Side-chain replacements in a minibinder against yeast IWS1

The target was transcription factor IWS1 from Saccharomyces cerevisiae.

Target sequence: DPFTDDLEQYLDEKILRLKDEMNIAAQLDIDTLNKRIETGDTSLIAMQKVKLLPKVVSVLSKANLADTILDNNLLQSVRIWLEPLPDGSLPSFEIQKSLFAALNDLPVKTEHLKESGLGRVVIFYTKSKRVEAQLARLAEKLIAEWTRPIIG

Starting binder sequence: MELEEILKNFSFEELIKVAEFLAEESEDGAVLLKIVQSHERNGIEINYEKFVKYLADIAEDNKEEVLEYIK

Computed backbone of the complex, before any changes:
């Protein structure tokens, strides 16, 4: 079906562009934090993920994009955004809360967790004492949903 | 009521008008309109069900405005 094929190609390209933007934003924030540590310059603030976050949330919230998001492994970039930074600090509360909320509505399967590595990072959030209780609860809910026994 | 269920009852011409309305506010709307118009001009059959589905999904970002427009 040429109509469906053209639309799906556009949507694939849109998701792959966002994946690239997310990965770049994450690296830029790491670079900013490393420079802040090296120089002691407290005016250096890692803001690239926060600036892109509204676009990421908007895309993740669209039901018509769920298959495209999962098939193109955008969850790999979500995993990267949620990973503790090289200095051991966590991403901002806003990033954690927004991404966990968005993930709750996405029909994630085991294969998507394996390809992205997202499951391991979310499990970290269920166990770390540095994670606020509200967010640890959201992470626990996600893990329970994603590991629900097929048989029951 | 879901926008998809409402739009299923629209004629092709009516769906195009909704797409034109959304194209002013959304890149997704503009691209959908361009694809549909290109296929129509070239005699390529439009998948009506997919058109309605994607149009409704795009419209959800502006649901109140779309509902007022199609009223």
């Amino acid at each position: 079906d040429p109509f469906t094929d053209d639309l799906e190609q556009y949507l694939d390209e849109k998701i792959l562009r966002l994946k690239d933007e997310m990965n770049i934003a994450a690296q830029l924030d790491i670079d900013t934090l490393n420079k802040r540590i090296e120089t002691g310059d407290t005016s250096l603030i890692a803001m690239q993920k926060v600036k892109l976050l509204p676009k990421v949330v908007s895309v993740l919230s669209k039901a018509n994009l769920a298959d495209t998001i999962l098939d193109n492994n955008l969850l790999q970039s979500v995993r990267i955004w949620l990973e503790p930074l090289p200095d051991g600090s966590l991403p901002s509360f806003e990033i954690q809360k927004s991404l966990f909320a968005a993930l709750n509505d996405l029909p994630v399967k085991t294969e998507h967790l394996k390809e992205s590595g997202l499951g391991r990072v979310v499990i970290f959030y269920t166990k770390s004492k540095r994670v606020e209780a509200q967010l640890a609860r959201l992470a626990e809910k996600l893990i329970a949903e994603w590991t629900r026994p097929i048989i029951g | 009521m879901e926008l998809e269920e409402i739009l299923k009852n629209f004629s092709f011409e009516e769906l195009i008008k909704v797409a034109e309305f959304l194209a002013e506010e959304s890149e997704d709307g503009a691209v959908l309109l361009k694809i549909v118009q290109s296929h129509e001009r070239n005699g390529i059959e439009i998948n009506y069900e997919k058109f309605v589905k994607y149009l409704a999904d795009i419209a959800e970002d502006n649901k109140e405005e779309v509902l007022e427009y199609i009223k």

Nothing was measured in a laboratory: every structure and outcome here is a computer prediction.

The first trial was p.Glu60Asp, and binding was expected to stay level with the starting design. Glu60, in the binder's fourth helix, had no stable contact with the target, and the shorter Asp only grazed target Lys62. The replacement kept the charge and changed little else, so the starting design remained the incumbent, the best design so far.

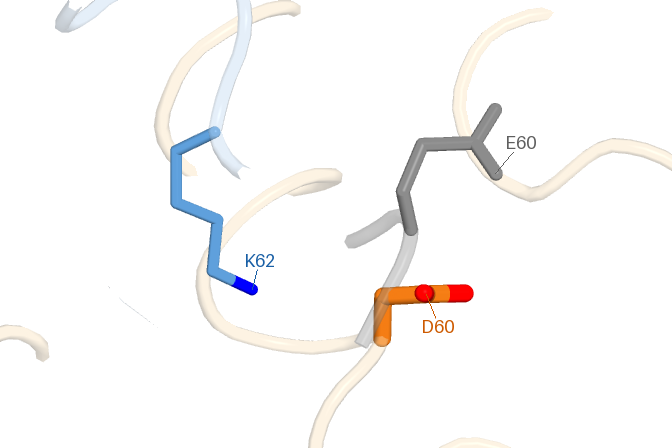
The p.Glu60Asp replacement near target Lys62, with the old side chain in gray, the new one in orange and target residues in blue. In every panel, a dashed line is a polar contact in that particular model; only those that persist from model to model count as bonds in the text.

With p.Tyr54Phe, binding would probably be improved. Tyr54, also in the fourth helix, lay against target Leu7 and Leu11. Phe kept both contacts and added target Tyr10. Removing the hydroxyl plausibly suited this hydrophobic patch, since a polar group is costly to bury without a partner. The variant became the incumbent.

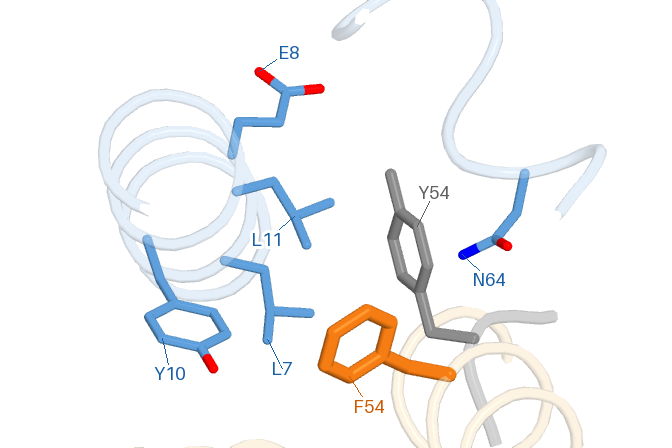
The p.Tyr54Phe replacement with target Leu7, Glu8, Tyr10, Leu11 and Asn64.

Predicted binding for p.His39Tyr was stronger than for the incumbent. In the binder's third helix, His39 rested on target Pro2 and Phe3 and hydrogen-bonded to Asp6. Tyr preserved all this and added hydrogen bonds to the backbone of Pro2 and Phe3, perhaps thanks to its longer reach. Nearby, binder Asn47 gained packing against target Asp1, while binder Ile44 lost touch with Pro2. Tyr39 was carried forward.

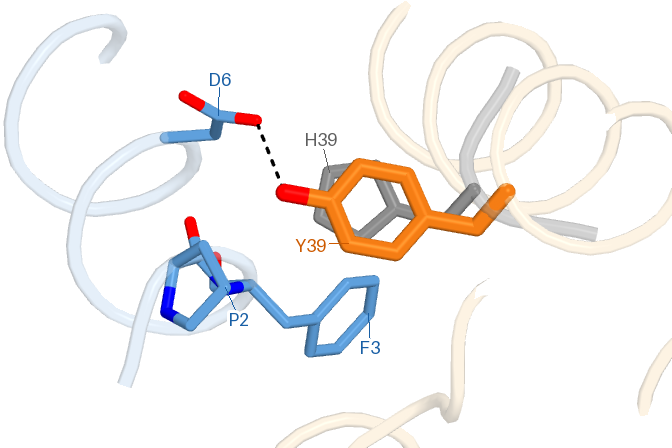
The p.His39Tyr replacement with target Pro2, Phe3 and Asp6.

In short, the prediction for p.Leu32Gly/p.Tyr39Trp was much worse. Leu32, in the third helix, had brushed target Phe3 and Leu7, while Tyr39 had supplied several hydrogen bonds. The variant could not be placed reliably on the target, so its contacts were unknown. Gly can destabilize a helix, and Trp is bulkier than Tyr and lacks its hydroxyl, so either could have been responsible. The pair was dropped.

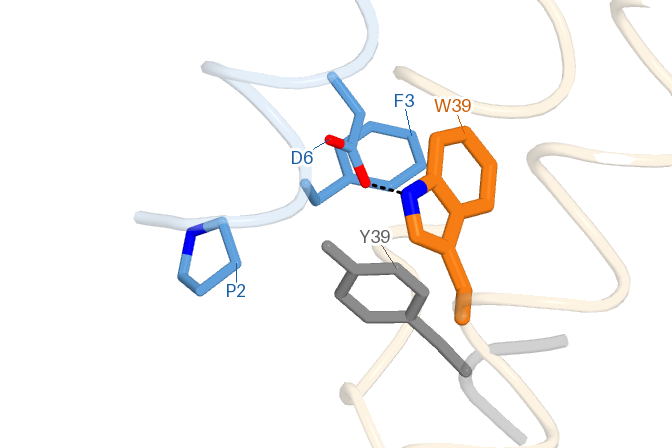
The p.Tyr39Trp replacement with target Pro2, Phe3 and Asp6.

For this binder, p.Lys71Asn was predicted to be neutral. Neither side chain at the binder's C-terminus made a lasting contact with the target, which probably explained why losing the charge mattered so little. The incumbent stayed.

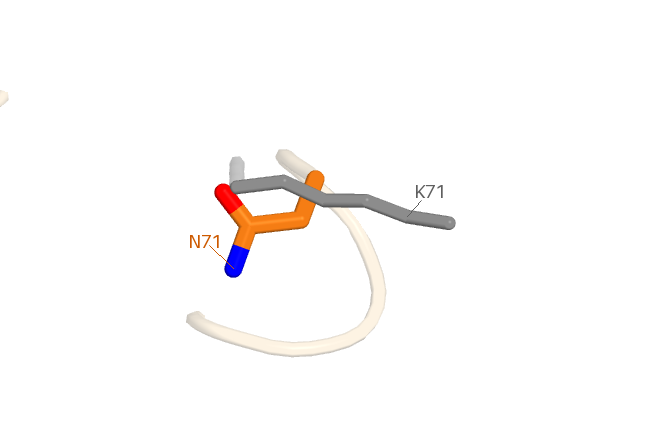
The p.Lys71Asn replacement, with no target residue close enough to draw.

With p.Leu32Gln/p.Ile35His, binding was expected to fall far below that of the incumbent. In the third helix, Leu32 had lightly touched target Phe3 and Leu7, and Ile35 had packed against Phe3 and Asp6. No trustworthy binding arrangement emerged for the variant. Two polar side chains facing a largely hydrophobic surface were a plausible cause, though the trial could not separate their effects. Neither was kept.

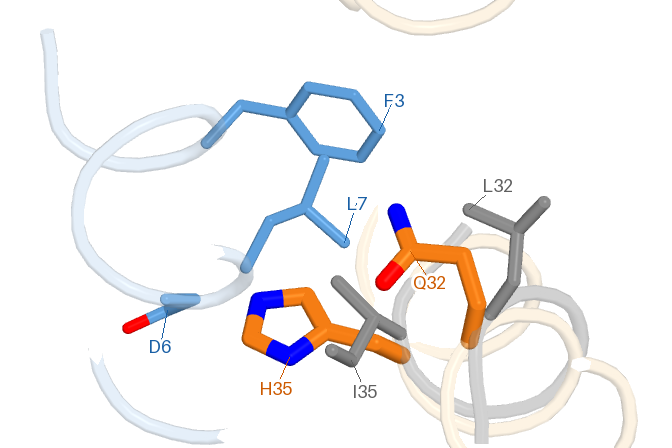
The p.Leu32Gln/p.Ile35His variant laid onto the earlier design's pose, with target Phe3, Asp6 and Leu7.

The p.Asp57Phe replacement would probably compromise binding. Asp57, in the fourth helix, sat against target Asn64, and Phe reached both Asn64 and Leu65. The contacts did not explain the decline, but they showed that touching more of the target need not improve a prediction. Asp57 was retained.

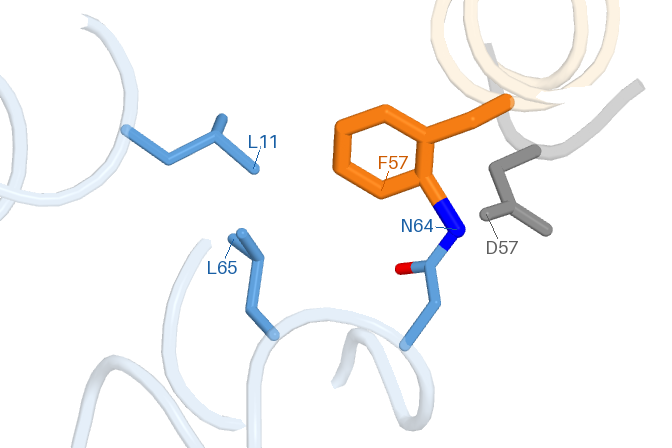
The p.Asp57Phe replacement with target Leu11, Asn64 and Leu65.

Computed binding for p.Glu60Asp, now tried on the design carrying Tyr39 and Phe54, was about level with the incumbent. This time neither acid engaged the target consistently, suggesting that the position lay outside the working interface. Glu60 stayed.

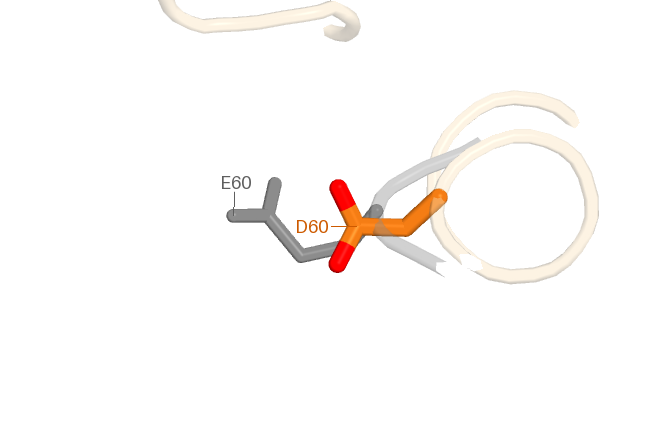
The p.Glu60Asp replacement, with no target residue near enough to show.

The computed verdict on p.Glu27Leu/p.Asp61Tyr was far worse. Glu27, in the binder's third helix, had formed a salt bridge with target Arg17, and Asp61, in the loop after the fourth helix, had formed another with target Lys62. Leu27 merely skimmed target Tyr10, and Tyr61 lay against Lys62 without a charge to offer. Losing both ion pairs was the likely cause, although the share of each was unknown. The incumbent kept its acids.

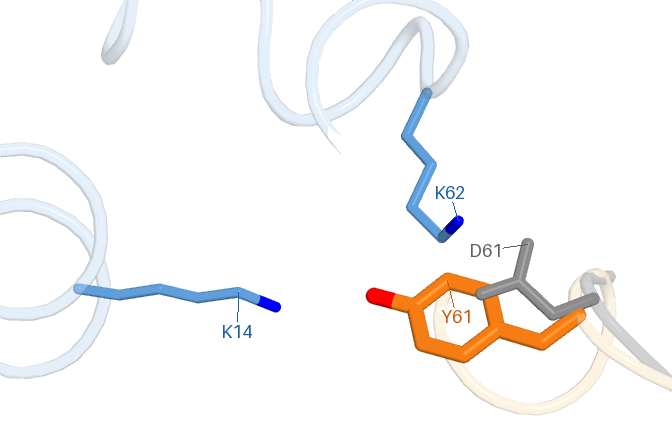
The p.Asp61Tyr replacement with target Lys14 and Lys62.

In the prediction, p.Val31Ala/p.Asn42Lys helped binding. Both positions lay in the third helix. Ala31 packed against target Tyr10 as Val had, position 42 had no regular target contact before or after, and binder Asn47 lost its packing on target Phe3. These contacts gave no clear reason for the gain. Ala and Lys both favor helices more than the residues they replaced, which may have contributed, but neither could be credited alone. Both entered the incumbent.

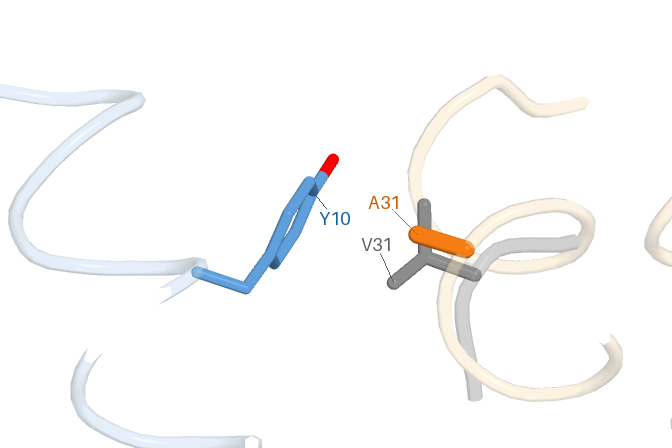
The p.Val31Ala replacement with target Tyr10.

For p.Asp57Phe/p.Val66Thr, binding was expected to decrease relative to the incumbent. Where Asp57 had touched only target Asn64, Phe spread across Lys62, Asn64 and Leu65. Position 66, in the binder's fifth helix, stayed clear of the target with either side chain. The result echoed the earlier Phe57 trial, though Thr66 could also have played a part. The pair was set aside.

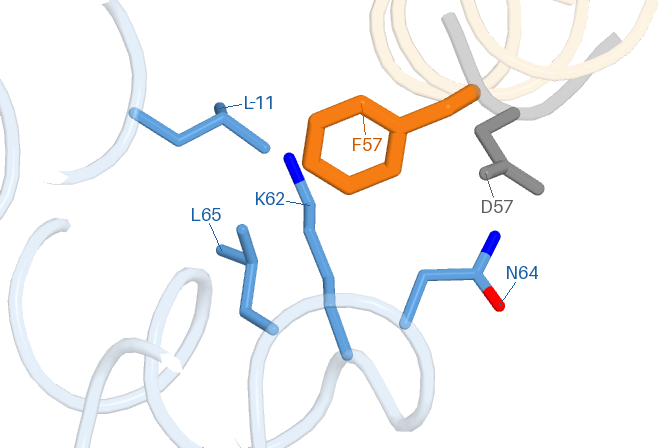
The p.Asp57Phe replacement with target Leu11, Lys62, Asn64 and Leu65.

On its own, p.Ile35His would probably impair binding severely. Ile35 had nestled against target Phe3, Asp6 and Leu7. His reached the same residues and even hydrogen-bonded to the Phe3 backbone. Elsewhere, binder Leu32 gained packing on Leu7 and binder Asn47 on Phe3, but the salt bridge from binder Glu27 to target Arg17 disappeared. A flat, polar ring may have fitted this site poorly and shifted the helix. His35 alone could thus have accounted for the earlier result with Gln32, and Ile35 was kept.

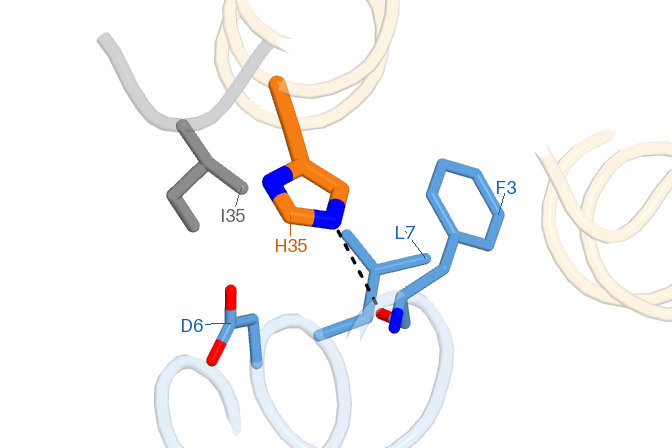
The p.Ile35His replacement with target Phe3, Asp6 and Leu7.

Modelled binding strength for p.Ile70Val was much the same as for the incumbent. This fifth-helix position had no persistent contact with the target in either form, and trimming one carbon there apparently mattered little. The incumbent was unchanged.

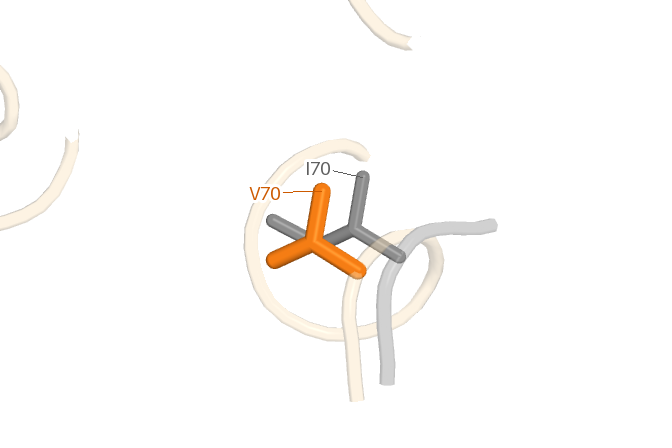
The p.Ile70Val replacement, with no target residue within drawing range.

Summed up, p.Tyr39Val was predicted to be much worse. Tyr39 had covered target Pro2, Phe3 and Asp6 and hydrogen-bonded to all three, whereas Val only touched Phe3. Binder Leu32 picked up packing on Phe3 and binder Ile44 on Pro2, while binder Asn47 lost its packing on target Asp1. With Tyr ahead of His and Val far behind Tyr, the site appeared to reward both reach and hydrogen bonding. Tyr39 remained.

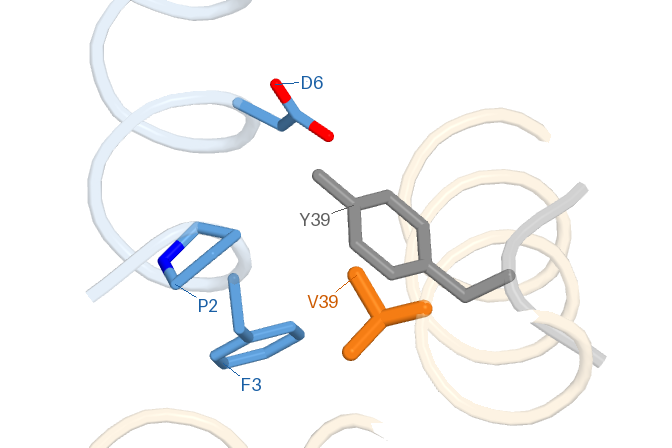
The p.Tyr39Val replacement with target Pro2, Phe3 and Asp6.

The p.Ile58Ala replacement was predicted to help binding. Neither residue at this fourth-helix position held a contact with the target, so the contacts left the gain unexplained. A smaller, helix-favoring side chain may have let the binder settle more comfortably. This variant became the incumbent.

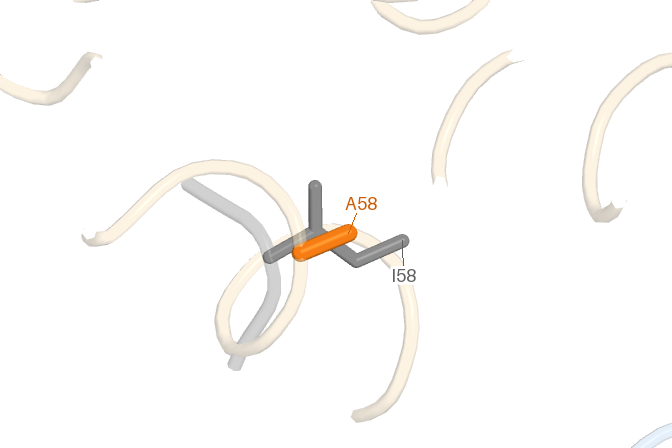
The p.Ile58Ala replacement, with no target residue close enough to draw.

When p.Asp57Phe was tried next to Ala58, binding was expected to stay level with the incumbent. Asp57 had met only target Asn64, while Phe contacted Leu11, Asn64 and Leu65. Reaching the hydrophobic Leu11 may have offset the earlier penalty, a hint that a replacement's effect can depend on its neighbors. With no clear gain, it was not adopted.

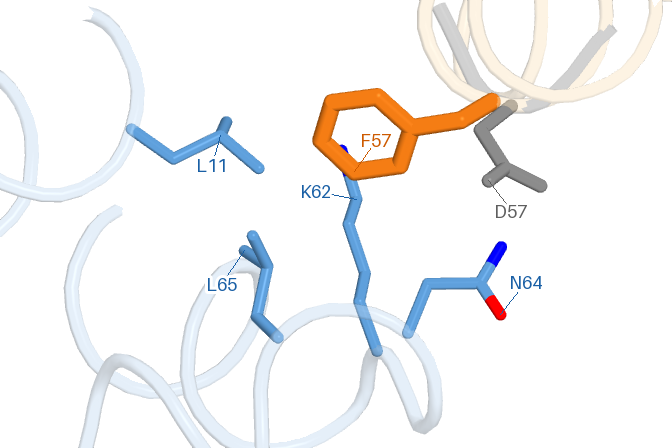
The p.Asp57Phe replacement with target Leu11, Lys62, Asn64 and Leu65.

With p.Glu68Lys, binding would probably be essentially untouched. The replacement reversed a charge in the fifth helix, but neither side chain had a steady partner on the target. Glu68 was retained.

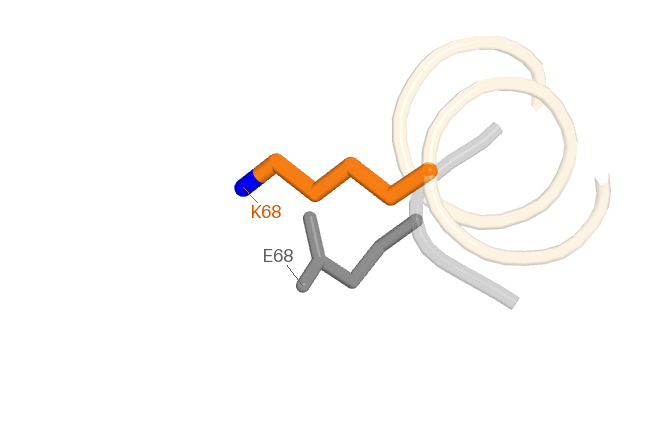
The p.Glu68Lys replacement, with no target residue near enough to show.

Predicted binding for p.Phe12Leu/p.Asp57Phe was on a par with the incumbent. Position 12, in the binder's second helix, did not engage the target before or after. Phe57 extended the original Asn64 contact to target Leu11, Lys62 and Leu65, and binder Ile35 gained contact with target Leu7. The broader footprint again brought no evident advantage, and neither replacement was kept.

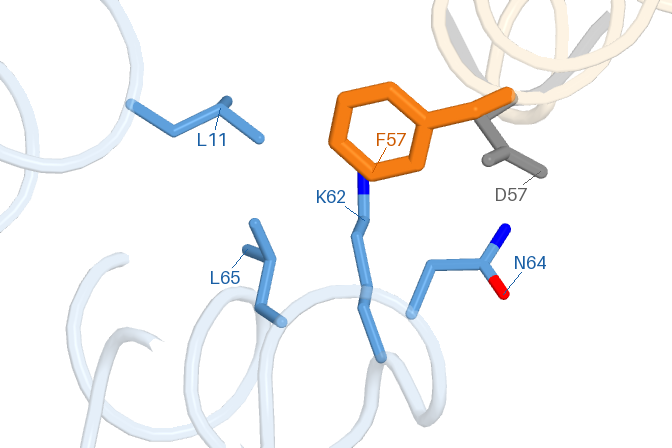
The p.Asp57Phe replacement with target Leu11, Lys62, Asn64 and Leu65.

The best design overall carried p.Val31Ala/p.His39Tyr/p.Asn42Lys/p.Tyr54Phe/p.Ile58Ala. Its interface was modelled with confidence, and its predicted binding was far better than that of the starting design.

Final binder sequence: MELEEILKNFSFEELIKVAEFLAEESEDGAALLKIVQSYERKGIEINYEKFVKFLADAAEDNKEEVLEYIK

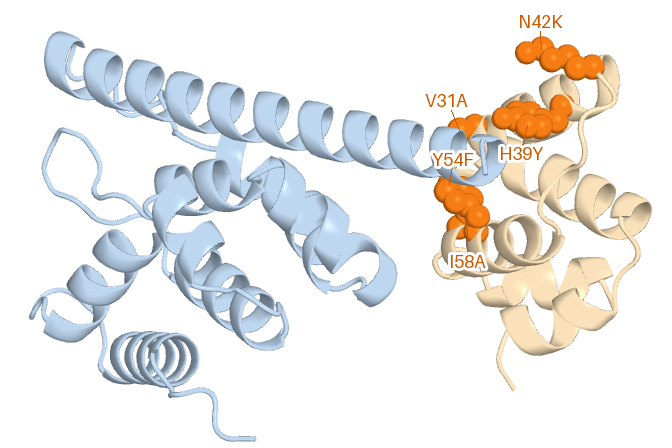
The whole final complex, with the target in pale blue, the binder in pale orange and side chains that differ from the start as orange spheres.

The predictions favored a binder that gripped the target's N-terminal helix with its own third and fourth helices. Target Phe3 was surrounded by binder Ile35, Val36, Tyr39, Ile46, Lys50 and Phe51, while Phe54 covered target Leu7, Tyr10 and Leu11. The clearest preferences were for an aliphatic side chain at binder position 35, a hydroxyl-free aromatic ring at 54, and a long, hydrogen-bonding aromatic at 39, where Tyr engaged target Asp6 and the backbone of Pro2 and Phe3. Small residues suited 31 and 58, although Ala31 was only tested together with Lys42.

Around this core, the favored design paired acids with the target's basic residues: binder Glu27 with Arg17, Asp28 with Lys14, and Asp61 with Lys62. Binder Asp28 also hydrogen-bonded to target Tyr10, and binder Asn47 to target Asp1, though neither position was varied.

The predictions argued against His at 35, Val at 39, and giving up the acids at 27 and 61 together. Gly or Gln at 32 and Trp at 39 appeared only in pairs that fared very poorly, so they remained suspect but unproven. Phe at 57 was neutral at best despite its extra contacts, and the replacements tried at 60, 68, 70 and 71 made little predicted difference.